# Fitting a minibinder to a helix of an Adineta steineri protein

A phenylalanine sits midway along a helical stretch of our target, a B box-type domain-containing protein from Adineta steineri. Its ring belongs to a long hydrophobic stripe, across which a 94-residue minibinder laid two helices. Every structure and binding verdict here came from computation, and none from measurement.

Target sequence: MANNKTQCFKCNKEKITYPCEGCSKRFCLTHLTEHQQMLNEELNHIINDYDQFKQRINEKKQNSQSLQNLSLIKQINQWETNSIEIIKQKAQNCREIVITSSETFIYDIEKKFNDLSEQIKEI

Starting binder: MSSKQRKLARLLERAIPDLEDILENFIENARDNLQKGVDDAFDNKPYDDLTPGQKILRAVLESISAFVLAPLAEWGSNIVGEIIDELEAIIAKL

Computed backbone of the complex, before any changes:
Amino acid sequence: MANNKTQCFKCNKEKITYPCEGCSKRFCLTHLTEHQQMLNEELNHIINDYDQFKQRINEKKQNSQSLQNLSLIKQINQWETNSIEIIKQKAQNCREIVITSSETFIYDIEKKFNDLSEQIKEI
Amino acid sequence: MSSKQRKLARLLERAIPDLEDILENFIENARDNLQKGVDDAFDNKPYDDLTPGQKILRAVLESISAFVLAPLAEWGSNIVGEIIDELEAIIAKL
Repeated sequence: MANNKTQCFKCNKEKITYPCEGCSKRFCLTHLTEHQQMLNEELNHIINDYDQFKQRINEKKQNSQSLQNLSLIKQINQWETNSIEIIKQKAQNCREIVITSSETFIYDIEKKFNDLSEQIKEI
Repeated sequence: MSSKQRKLARLLERAIPDLEDILENFIENARDNLQKGVDDAFDNKPYDDLTPGQKILRAVLESISAFVLAPLAEWGSNIVGEIIDELEAIIAKL
């Protein structure tokens, strides 16, 4: 009970020492306090390094998303412009077919009746 | 009743299938020309060579063709139908 003095890991002097719960080394009260401050500073640095890493990853993901969106929107816009022009040309083609097909149809009917009229004259 | 009336009836009766052929050719030729317009829009590429966007657009163009063909065919059918009805009425009086 009177032999609580052991060697402080930091200063190597025989003192009343206390164990660090994390590393199992023993320190006098002064150096335990310094050791705990050092561990807290190391933890804070690790947290900061993690936050900086997380920020870098998020920035890379957002940049990749922006580039993909620009590429796809450009393809959609090109498809839109192309499709509108092709649809306009199709509509014009349809108007021409209506006109020419109906004119040919009426002509064929008229020709059939002219031929029929000639046949009737020969009765 | 007369020989001339029977000859006229036969001429008019033969005209009916000829008018039906004119109608069928009108519809067939319009359908073929509308489809040619769709094929020409893609430079006659095989369907499997079209991009997904071109396949969508081809389906739209084919719907436009059907939208035009249906009323055009109905118009032609109504004209030939009215002519055939009048010819049949004349034949019935002979």

Each mutant was built on and compared with the baseline, the best design up to that point. All changes were in the binder.

## 1. Leu11Ile + Leu57Arg + Ser65Asn

This mutant was predicted to weaken binding. In the baseline, Leu11 had met the target's Gln119, Ile120 and Ile123, Leu57 had covered its Ser83, Ile86 and Ile87, and Ser65 had hydrogen-bonded to its Lys90. The mutant could not be placed reliably. Arginine's charge may suit those isoleucines poorly, but no change was isolated.

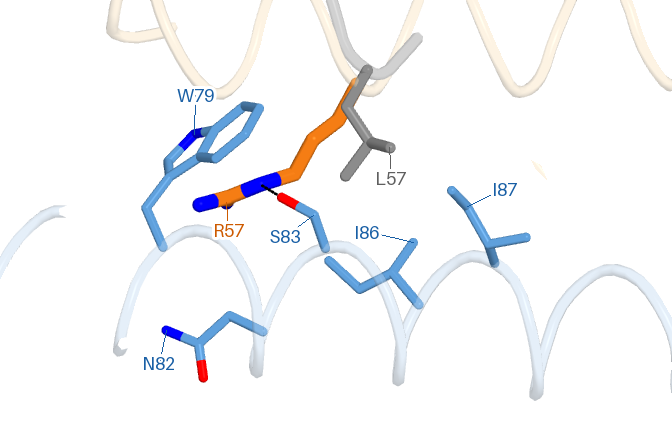
Leu57Arg near the target's Ser83, Ile86 and Ile87, with the old side chain gray, the new one orange and target residues blue. Here and below, any dashes link polar atoms that lie close in one sampled model; the text goes by what most predictions agree on, which may be fewer bonds.

## 2. Leu11Phe

Leu11Phe was expected to reduce affinity. The modelled arrangement became uncertain, hiding any new contacts. Perhaps a rigid ring fitted less well than leucine against the target's Ile120 and Ile123.

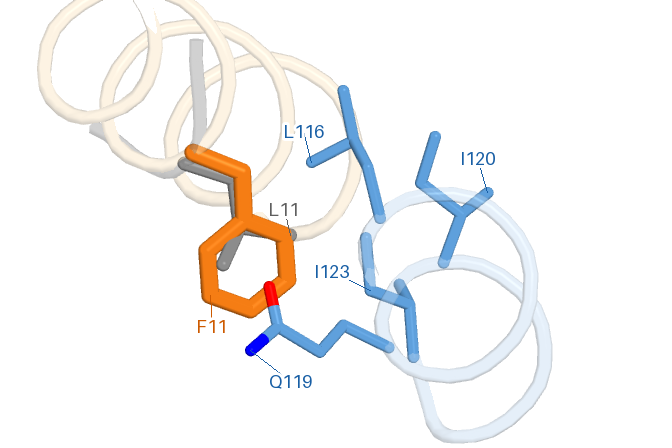
Leu11Phe beside the target's Gln119, Ile120 and Ile123.

## 3. Leu11Lys

Lysine here was predicted to weaken binding too. It still reached the target's Gln119 and Ile123 but lost Ile120, suggesting that a slender, charged chain could not replace leucine's branched, nonpolar tip.

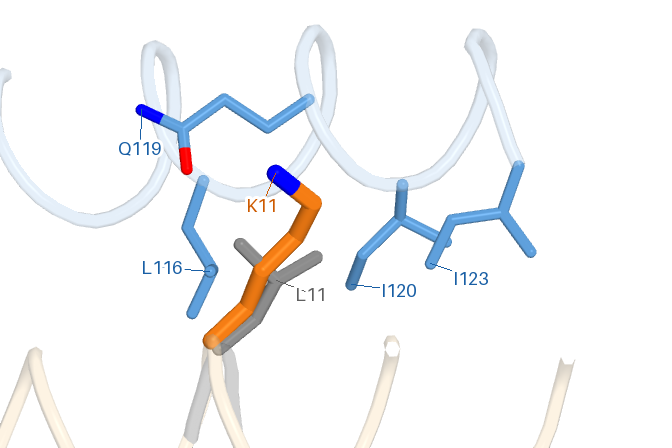
Leu11Lys with the target's Gln119, Ile120 and Ile123.

## 4. Leu19Glu + Phe26Tyr + Val68Ala

Together these were expected to reduce affinity sharply. Leu19 had grazed the target's Lys112, Phe26 had rested against its Ser101 and Phe105, and Val68 against its Cys94. No trustworthy complex emerged. Each change added polarity or removed hydrophobic bulk, so the cost may have been shared.

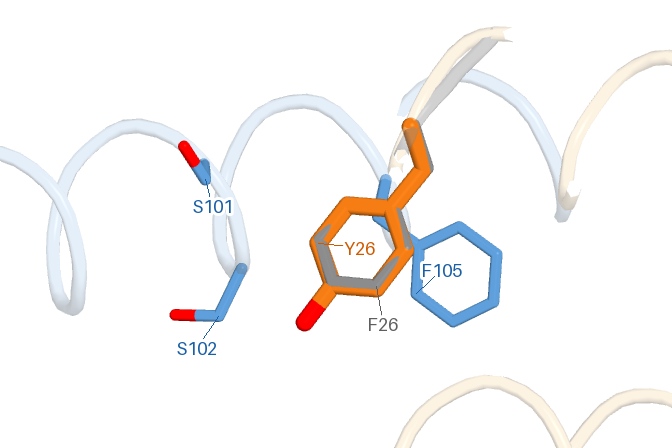
Phe26Tyr near the target's Ser101, Ser102 and Phe105.

## 5. Asn33Asp

Asn33Asp was predicted to strengthen binding, and became the baseline. Both side chains, similar in shape but different in charge, lay against the target's Ile97 on the first helix's stretch of the interface. The contacts did not explain the gain.

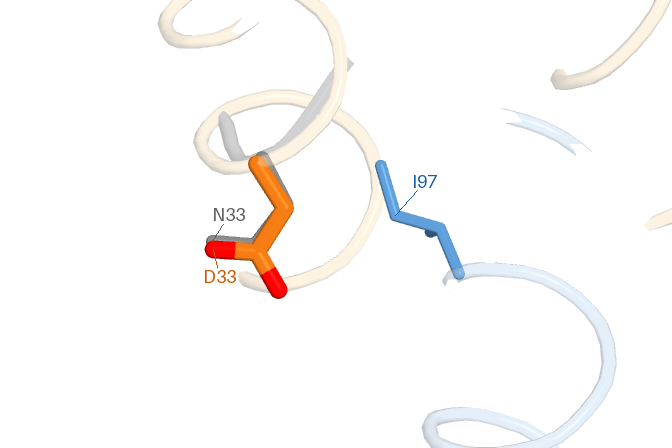
Asn33Asp next to the target's Ile97.

## 6. Leu11Phe + Phe26Leu + Ile83Leu

Binding was predicted to weaken greatly with this trio. The original residues had touched the target around Ile120, Phe105 and Phe113, respectively; the replacements left the binder's position unresolved. All were hydrophobic, so shape probably mattered, though the blame could not be divided.

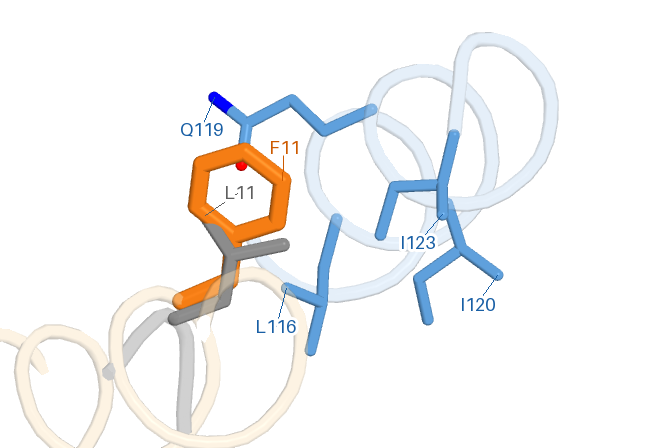
Leu11Phe near the target's Leu116, Ile120 and Ile123.

## 7. Leu23Phe

Leu23Phe was expected to leave affinity about the same, and was not kept. Like leucine, the ring leaned on the target's Phe105, while binder Ile83 picked up the target's Ile109. Apparently either hydrophobic shape could be accommodated.

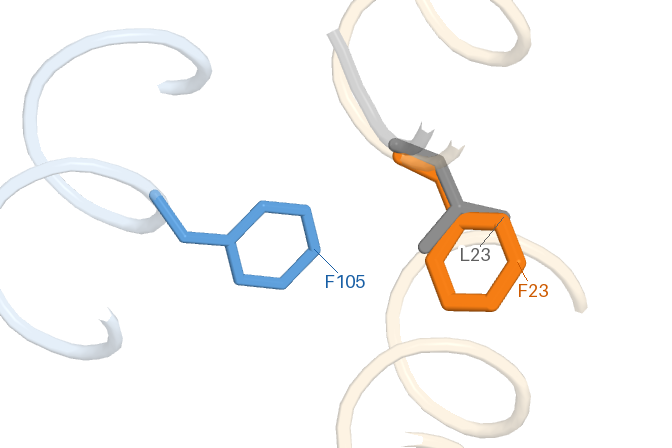
Leu23Phe against the target's Phe105.

## 8. Leu11Phe

On the Asp33 baseline, Leu11Phe was again predicted to weaken binding. The ring kept the target's Gln119 and Ile123 but missed Ile120, just as lysine had. Binder Ile83 also reached the target's Ile109. The shared loss suggested that leucine's fit against Ile120 mattered.

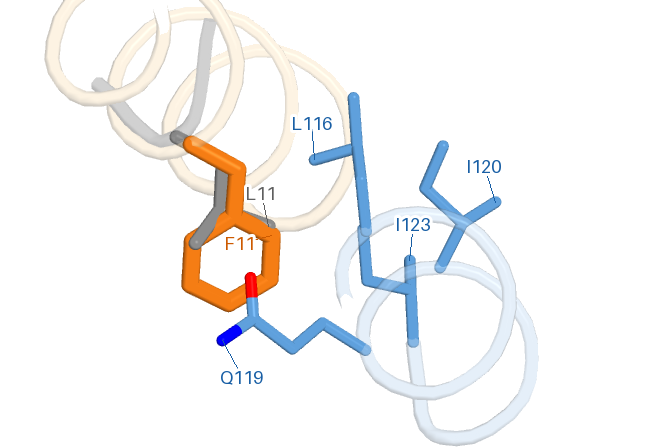
Leu11Phe alongside the target's Gln119, Ile120 and Ile123.

## 9. Leu8Tyr

One helical turn away, Leu8Tyr was expected to reduce affinity. Both residues touched the target's Ile120, so the contacts offered no explanation. A bulky ring with a polar hydroxyl may simply suit this aliphatic patch less well.

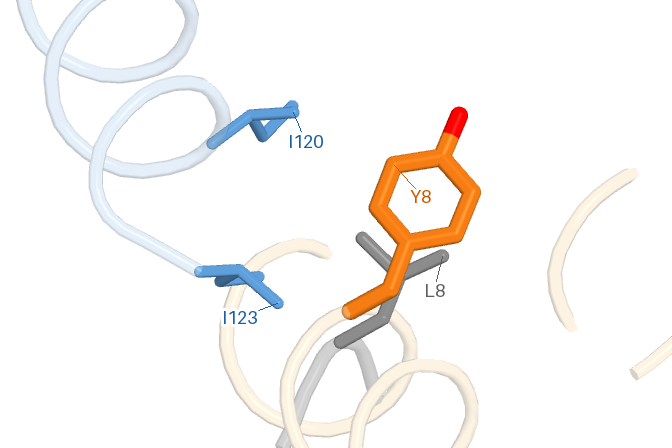
Leu8Tyr near the target's Ile120 and Ile123.

## 10. Trp75Leu

Predicted binding hardly moved with Trp75Leu, and the baseline stood. On the second helix, tryptophan had spanned the target's Ser102, Phe105 and Ile106; leucine made no lasting contact. Binder Leu23 also lost Phe105, while Ile83 gained the target's Ile109. A broad footprint, it seemed, need not be essential.

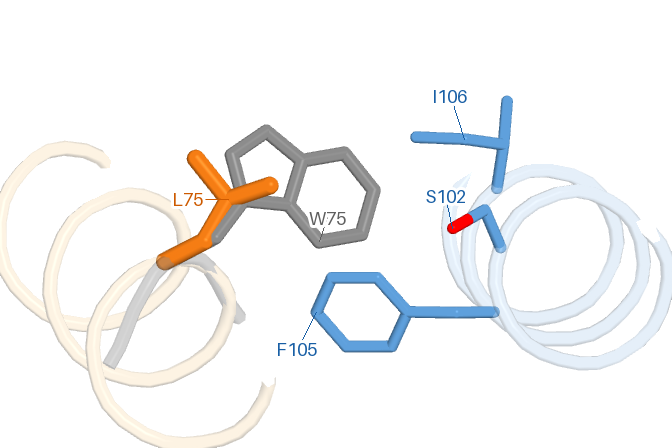
Trp75Leu near the target's Ser102, Phe105 and Ile106.

## 11. Leu23Phe + Asp33Lys + Ile83Arg

This combination was expected to enhance affinity greatly, and became the baseline. Each position kept its target partner: Phe105, Ile97 and Phe113, respectively. Binder Leu19 gained the target's Phe113 and Ile22 gained its Lys112, while Leu61 lost its Ile87.

Arginine can lay its charged, flat end against an aromatic ring, a possible advantage at Phe113. That remained an inference, since Ile83Arg was never tested alone.

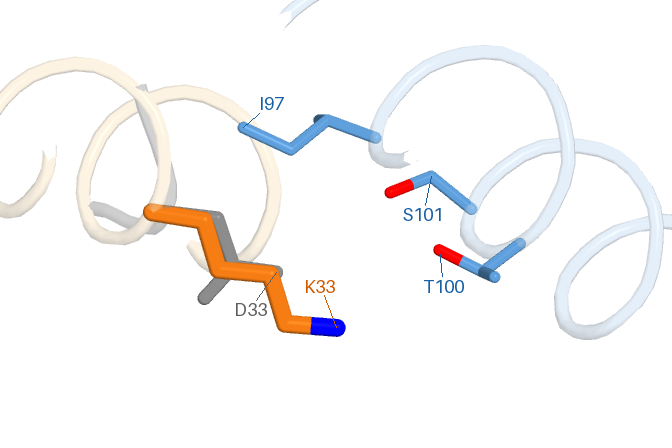
Asp33Lys near the target's Ile97, Thr100 and Ser101.

## 12. Val80Leu

Val80Leu was predicted to leave binding essentially unchanged, and was dropped. Valine had touched the target's Phe105, whereas leucine found no consistent partner. New contacts from binder Leu19 to the target's Lys112, and Arg83 to its Ile109, may have compensated.

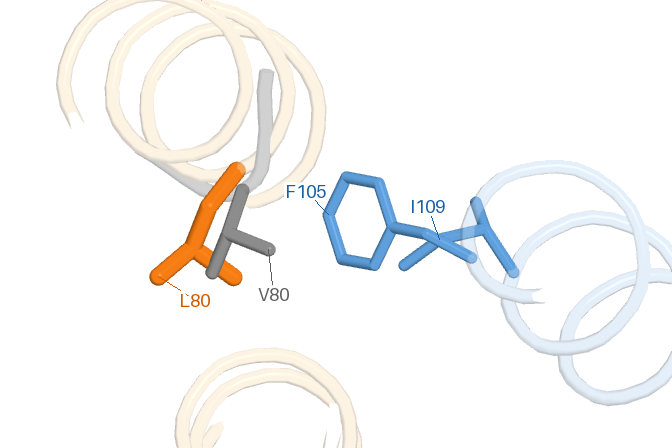
Val80Leu near the target's Phe105 and Ile109.

## 13. Leu11Pro + Phe23Ile + Gly76Leu

Affinity was expected to fall steeply for this mutant. Pro11 kept the target's Ile120 and Ile123 but lost Gln119. Ile23 still met its Phe105, as did Leu76, where glycine had only brushed the ring.

Despite gains elsewhere, binder Lys4, Asp18 and Ile22 lost contact with the target's Ile123, Lys112 and Asp108, respectively. Proline may have distorted the first helix, or Leu76 crowded the interface; these effects could not be separated.

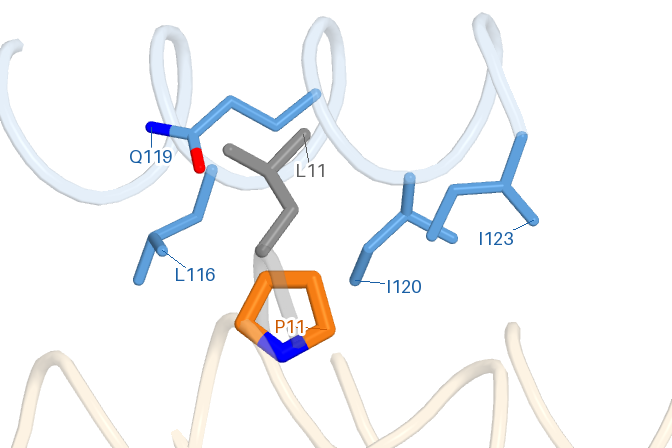
Leu11Pro near the target's Gln119, Ile120 and Ile123, with the old binder laid onto the new pose.

## 14. Lys33Asp

Restoring aspartate was expected to make little difference to affinity, so lysine stayed. Contact with the target's Ile97 persisted, while binder Leu19 gained the target's Lys112 and Leu34 its Cys94. Since Leu23Phe alone had also been neutral, the earlier leap probably came from Arg83, alone or with Phe23.

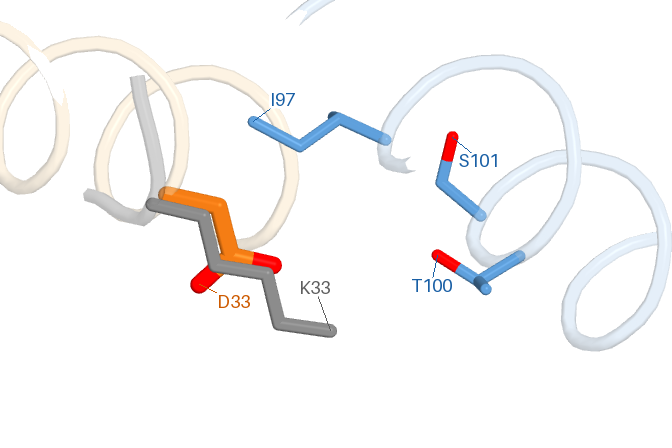
Lys33Asp beside the target's Ile97, Thr100 and Ser101.

## 15. Lys4Arg + Lys7Arg + Lys33Leu

These changes were predicted to leave binding much as it was, and were not adopted. The arginines, long and positive like the lysines, still touched the target's Ile123. Leu33 kept its Ile97, and binder Leu61 regained its Ile87. Position 33 seemed to accept quite different chemistries.

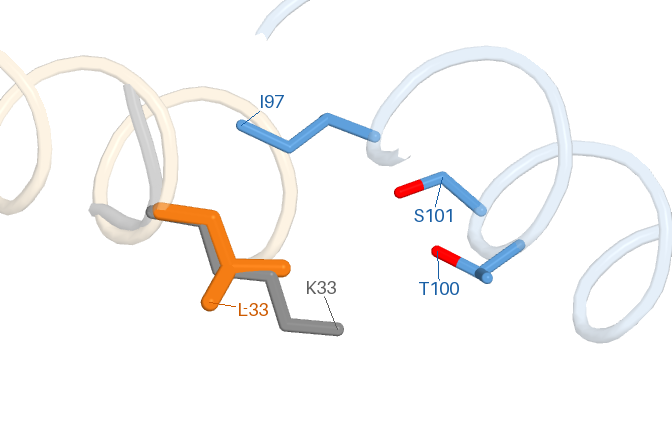
Lys33Leu near the target's Ile97, Thr100 and Ser101.

## 16. Leu8Met + Val80Tyr + Leu87Lys

This set was predicted to weaken binding. Met8 held the target's Ile120 but lost Ile123, Tyr80 only skimmed its Phe105, and Lys87 gave up leucine's faint touch on its Phe113 and Leu116. Binder Leu61 regained the target's Ile87, but thinner hydrophobic coverage elsewhere plausibly outweighed that.

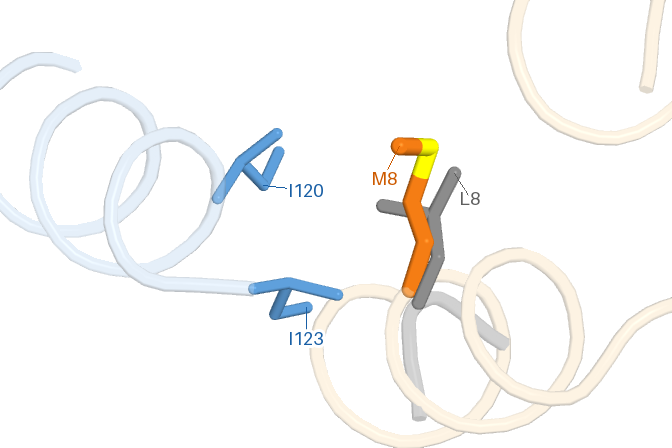
Leu8Met near the target's Ile120 and Ile123.

## What this target wants

The best design was mutant 11, differing from the start by Leu23Phe + Asn33Lys + Ile83Arg. Its interface was modelled confidently, and it was predicted to bind far more strongly than the starting binder.

Final binder: MSSKQRKLARLLERAIPDLEDIFENFIENARDKLQKGVDDAFDNKPYDDLTPGQKILRAVLESISAFVLAPLAEWGSNIVGERIDELEAIIAKL

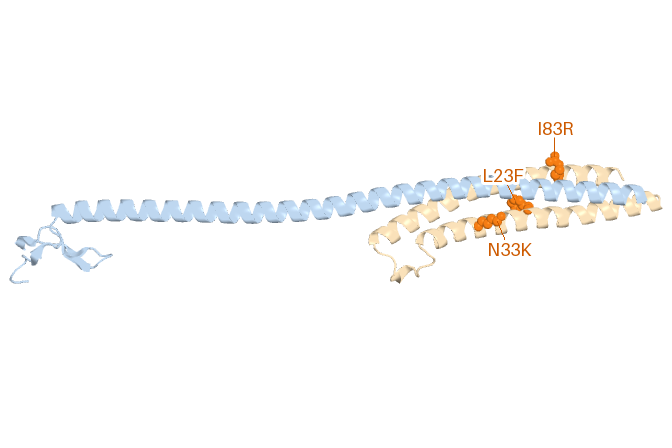
The whole final complex, target pale blue and binder pale orange, with side chains that differ from the start as orange spheres.

The predictions favor continuous hydrophobic cover along the target's helix. The clearest preference was for leucine at binder positions 8 and 11, against the target's Ile120 and Ile123. Around the target's Phe105, the best design placed Ile22, Phe23, Phe26, Trp75, Ile79 and Val80, although positions 23, 75 and 80 each tolerated leucine. At the target's Phe113, the predictions favor Arg83, with Leu19 nearby and Phe23 present.

Binder Leu57, Leu61 and Val68 covered the stripe's other end, while Asp18 formed a salt bridge with the target's Lys112 and Ser65 hydrogen-bonded to its Lys90; none was tested individually. Binder position 33 accepted aspartate, lysine or leucine.

The predictions argue against aromatic rings at binder positions 8 and 11, and lysine at 11. Less certainly, because these came only in combinations, they disfavor proline in the first helix and charges replacing leucines 19, 57 and 87.